# Sequence changes in a minibinder against a DUF2188 domain-containing protein

The target is a DUF2188 domain-containing protein from Dolichocephalovirinae.

Target sequence: MTLTYRTDYTPDDGKTIEVSDPMTREQAMRQAAYLSRTYGTAYAIASDGKRDTGQRVYQDGRFAYQDDKF

Starting binder sequence: VSEEERRRQMENVVRGKIKYIAKSLERLREEGNYDGMIEVLENLIETSERQKRRSSNPEFQKMLQDLIDELKATLEIVEKLRDQ

All structures and effects on binding described here are computed predictions, not measurements.

1. The changes N43Q and R50N together are predicted to destabilize the complex severely. In the starting binder, N43 on helix 2 hydrogen-bonds to the backbone of target D13 and lies against G14 and K15, while binder R50 forms salt bridges with target D8 and E18. The new design cannot be placed reliably on the target. A longer amide may miss the backbone, and asparagine lacks arginine's charge and reach, so either change could be responsible. The starting binder remains the parent sequence.

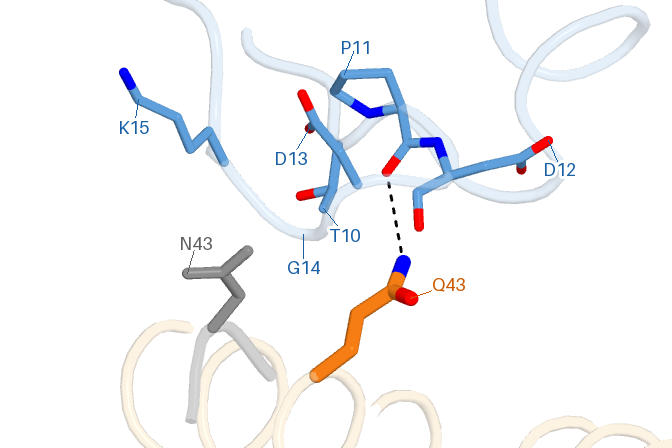
N43Q beside target residues T10 to K15, with the old side chain in gray, the new one in orange and the target's residues in blue. In every panel, a dashed line is a polar contact in that particular model; the discussion ignores those that don't recur across predictions.

2. G16N is predicted to be tolerated, ranking level with the parent sequence. Binder G16, on helix 1, only grazes target Q59, whereas asparagine rests against it and forms a hydrogen bond. The added contact brings no evident benefit, and glycine is retained.

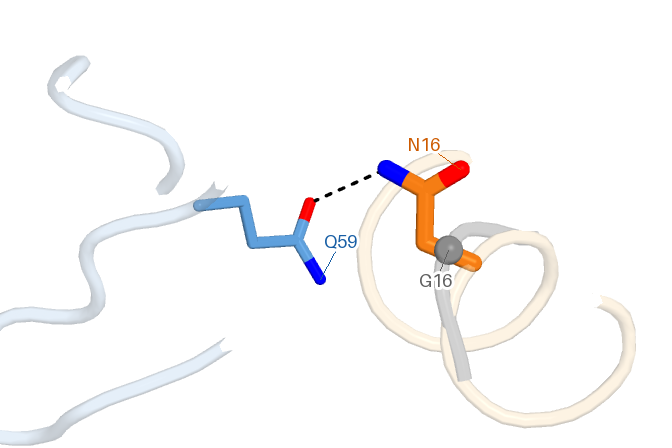
G16N beside target Q59.

3. The design carrying M10W and R27V ranks far worse and is dropped. On helix 1 of the parent sequence, M10 lies against target Y65 and R27 forms a salt bridge with target D12. No dependable binding mode emerges after the changes. Tryptophan may crowd the tyrosine, and valine cannot pair with an aspartate, but these effects are not separated.

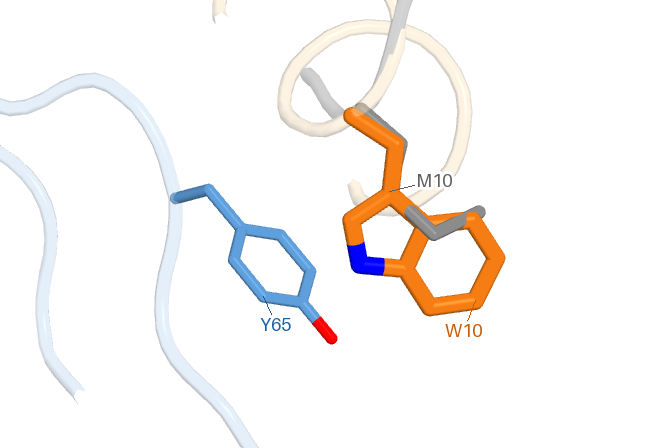
M10W near target Y65, with the variant superimposed on the pose of the parent sequence.

4. R6E alone is predicted to weaken binding greatly and is not kept. Binder R6, on helix 1, forms a salt bridge with D68 in a target loop; with glutamate here, the binder's placement becomes uncertain. The charge reversal probably turns attraction into repulsion near the acidic target pair D67 and D68.

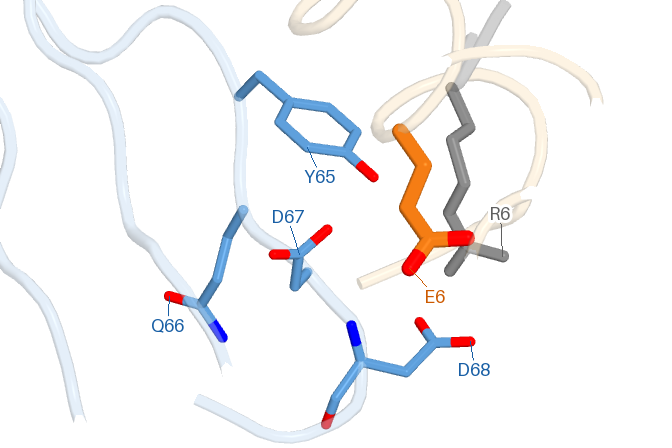
R6E near target Y65, Q66, D67 and D68, with the variant superimposed on the pose of the parent sequence.

5. N12R with Q51L leaves the ranking essentially unchanged. On helix 1, binder N12 scarcely reaches target Q59, while arginine makes a backbone hydrogen bond to it. On helix 2, leucine sits against target Y43 as glutamine does, suggesting that this contact does not need an amide. Binder R54 also gains a salt bridge with target D8. Neither change is carried forward.

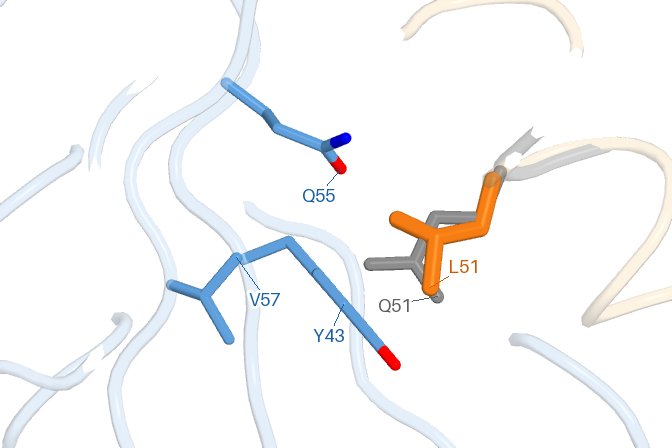
Q51L with target Y43, Q55 and V57.

6. Combining N43D and F60I is predicted to be highly damaging, and both are discarded. In the parent sequence, N43 bonds to the backbone of target D13, and F60 on helix 3 rests against target Y65. The design has no well-defined position on the target. Aspartate may be repelled by the acidic loop, or isoleucine may cover the tyrosine less well than an aromatic ring does.

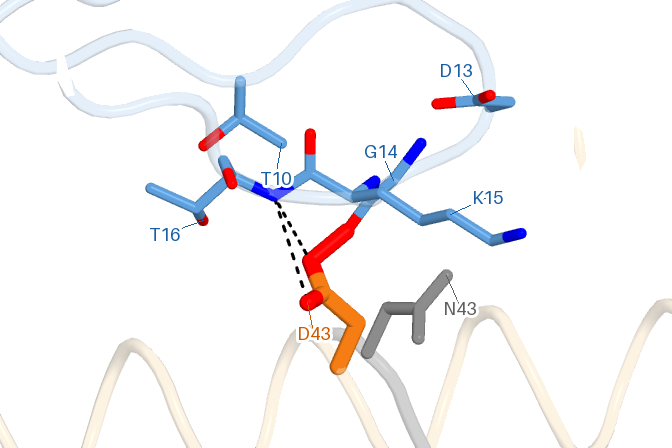
N43D with target T10, D13, G14, K15 and T16.

7. Q9I together with N43S ranks far below the parent sequence, which stays in place. Binder Q9, on helix 1, lies across the target strand at F63, A64 and Y65, and the altered binder finds no reliable fit. Branched isoleucine may suit this surface poorly, while serine may be too short to reach the backbone of target D13. Every replacement of binder N43 fares badly, but always alongside another change, so its importance remains an inference.

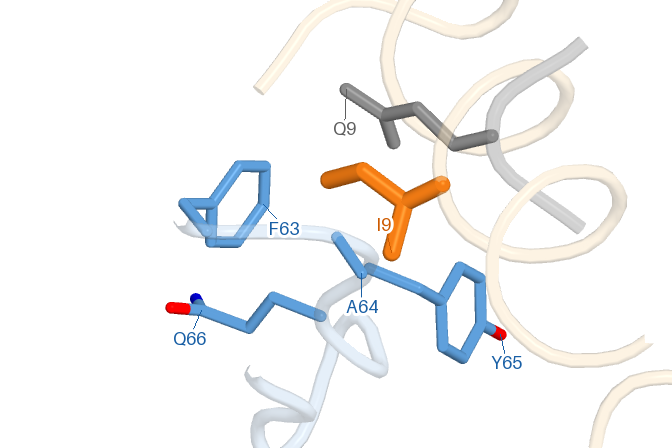
Q9I near target F63, A64, Y65 and Q66, with the variant overlaid on the pose of the parent sequence.

8. S24L is predicted to weaken binding and is set aside. Binder S24, on helix 1, hydrogen-bonds to the backbone of target D12. Leucine's side chain cannot make that bond, and the modelled arrangement is no longer trustworthy. A small polar residue appears better suited to this target loop.

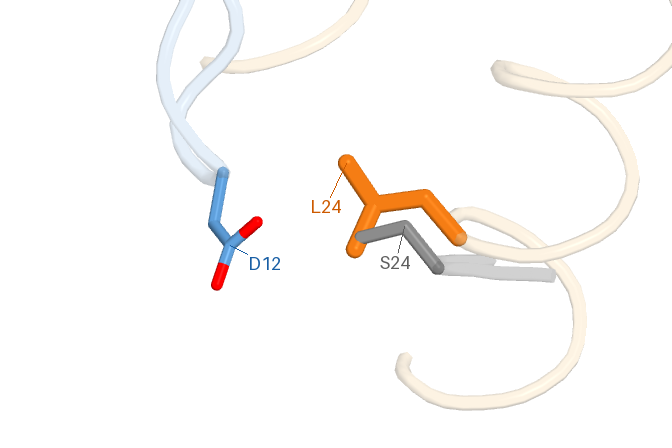
S24L beside target D12.

9. R15K and S56D together are predicted to stabilize the complex greatly, and this design becomes the parent sequence. Binder position 15, on helix 1, has no persistent target contact with either residue. In the loop after helix 2, S56 only brushes target D67 and D68, whereas aspartate settles against D67, D68 and K69 and forms hydrogen bonds involving backbone atoms. Binder S55 and R53 also gain hydrogen bonds to target D67 and R51, respectively. The new bonding apparently outweighs the closeness of like charges. The contacts point to S56D, although a contribution from R15K is not excluded.

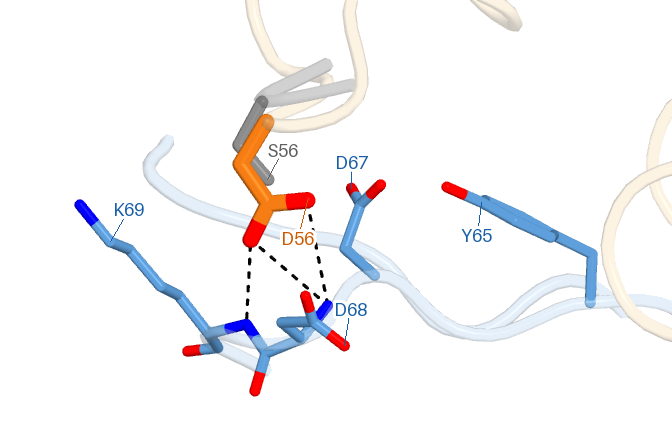
S56D with target Y65, D67, D68 and K69.

10. D56L is predicted to destabilize the complex sharply, so aspartate stays. Binder D56 hydrogen-bonds to the backbone of target D68 and K69, which a leucine side chain cannot do, and the design lacks a credible bound structure. Taken with the light contact made by serine, this suggests that the site favors a compact hydrogen-bond acceptor with sufficient reach over hydrophobic bulk.

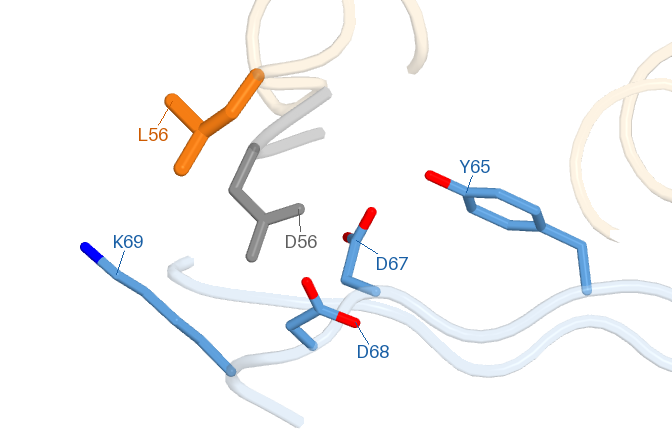
D56L with target Y65, D67, D68 and K69.

11. L44F is predicted to strengthen binding and enters the parent sequence. Binder L44, on helix 2, makes only marginal contact with target G14, while phenylalanine lies against target T10, D12 and G14. The larger, flat ring probably fills space along the loop that leucine leaves open. Elsewhere, binder Y20 gains hydrogen bonds to the backbone of target T10 and D12, and binder R53 loses its bond to target R51.

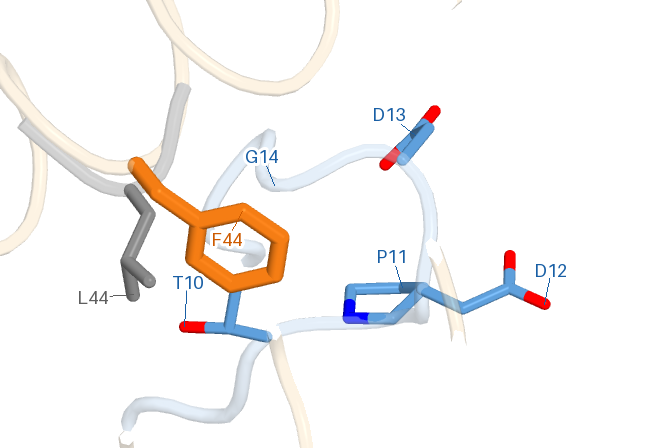
L44F beside target residues T10 to G14.

12. The pair K17F and R54T is predicted to be advantageous, and both join the parent sequence. On helix 1, binder K17 by now only skims target Y43 and Q59; phenylalanine rests against T41 and Y43. On helix 2, threonine gives up arginine's salt bridge with target D8 but removes a positive charge near target R6. It fits against target D52, G54 and Q55, with a hydrogen bond between its backbone and that of G54. Binder Y20 shifts toward target G40 and D60, and binder K19 gains a salt bridge with D60. Aromatic packing, a closer backbone approach or both could explain the gain.

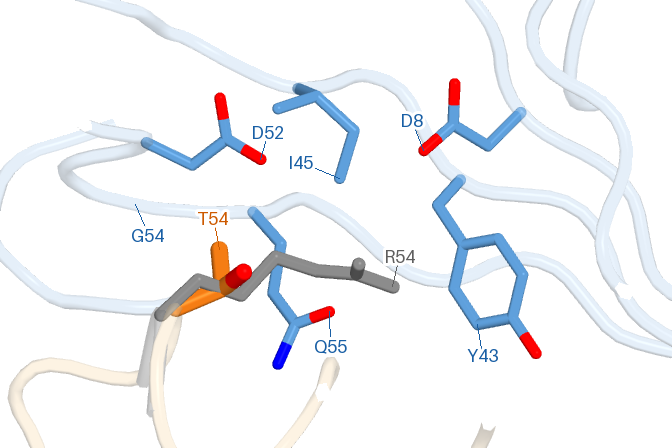
R54T with target D8, Y43, I45, D52, G54 and Q55.

13. With R27K and Q51R, the design ranks about level with the parent sequence and is not adopted. Lysine loses the faint contact of binder R27 with target D12. Arginine at binder position 51 keeps the contacts with target Y43 and Q55 and adds a salt bridge with D8, but approaches the positive target R6. Binder F17 loses its packing and K19 its salt bridge, so gains and losses may cancel.

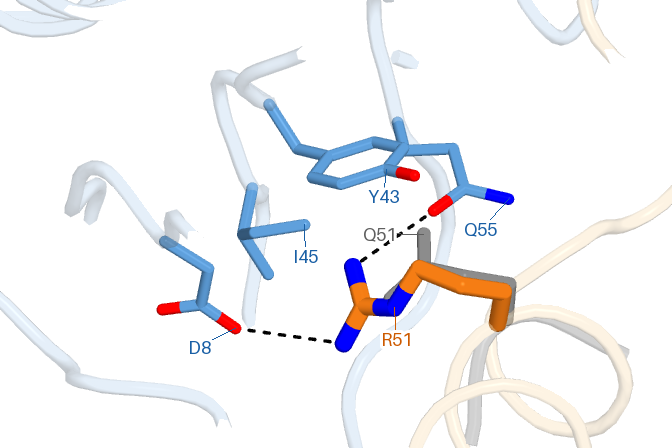
Q51R with target D8, Y43, I45 and Q55.

14. K19M and Y20E are predicted to be tolerated without benefit, leaving the parent sequence unchanged. Methionine forfeits the salt bridge from helix 1 to target D60. Glutamate remains against target G40 and replaces tyrosine's hydrogen bonds to G40 and D60 with bonds to T41, while binder R27 regains its salt bridge with target D12. The polar contacts in this region appear exchangeable.

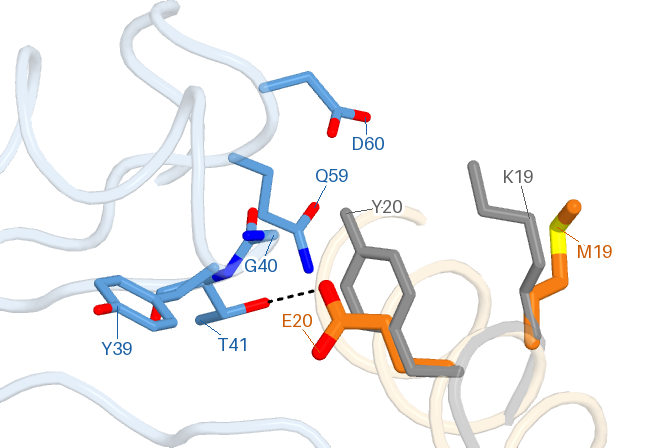
Y20E and K19M with target Y39, G40, T41, Q59 and D60.

15. S55H ranks worse, and serine is retained. Both residues hydrogen-bond from the binder loop to target D67, and histidine adds packing against target Q55, Y65 and D67. However, binder F17 loses contact with target T41 and Y43, and binder Q9 with target A64. The bulkier residue may shift the binder at the expense of helix 1, though F17 loses the same contacts without penalty in design 13, so the explanation is incomplete.

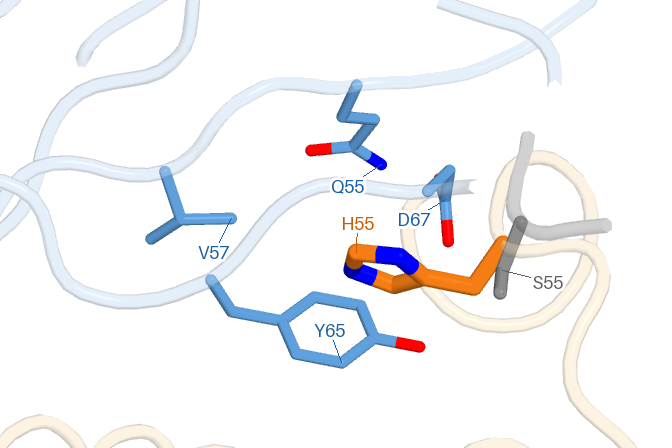
S55H with target Q55, V57, Y65 and D67.

16. V13T has no clear effect on predicted binding and is not carried forward. Binder V13, on helix 1, lies against target V57 and A64 and makes a backbone hydrogen bond to Q59. Threonine loses the A64 contact but preserves the others, probably because its shape resembles that of valine.

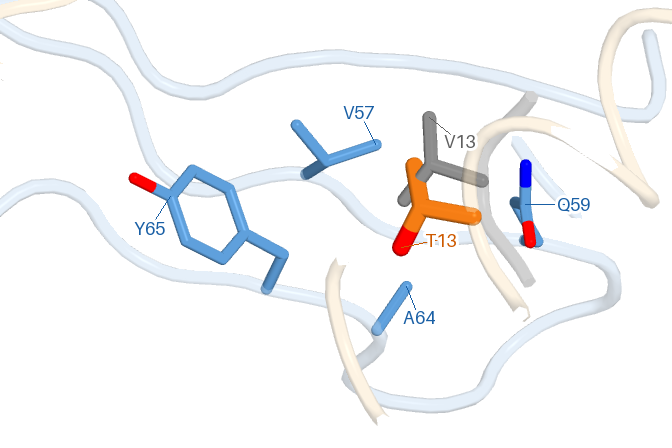
V13T with target V57, Q59, A64 and Y65.

The best design overall is design 12, which carries R15K, K17F, L44F, R54T and S56D. It ranks far better than the starting binder, and its interface is predicted with confidence.

Final binder sequence: VSEEERRRQMENVVKGFIKYIAKSLERLREEGNYDGMIEVLENFIETSERQKRTSDNPEFQKMLQDLIDELKATLEIVEKLRDQ

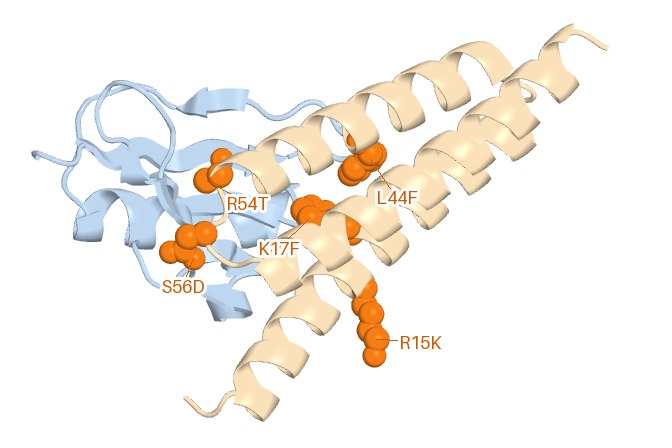
The whole final complex, with the target in pale blue, the binder in pale orange and side chains that differ from the start as orange spheres.

The predictions favor a binder that hydrogen-bonds to the backbone of the target's acidic loops and packs across its strands. At target D67 to K69, they favor a positive residue at binder position 6, a small polar one at 55 and aspartate at 56. Along target T10 to K15, they favor serine at binder position 24, an aromatic ring at 44 and probably asparagine at 43.

Evidence from paired changes is less direct. It supports binder Q9, M10 and F60 around target Y65, binder R50 against target D8 and E18, binder F17 on target Y43, and a compact binder T54 beside target G54. Binder positions 12, 13, 16, 19, 20 and 51 accept the replacements examined. The changes most clearly to avoid are a negative charge at binder position 6, leucine in place of the hydrogen-bonding residues at 24 and 56, and the bulkier histidine at 55.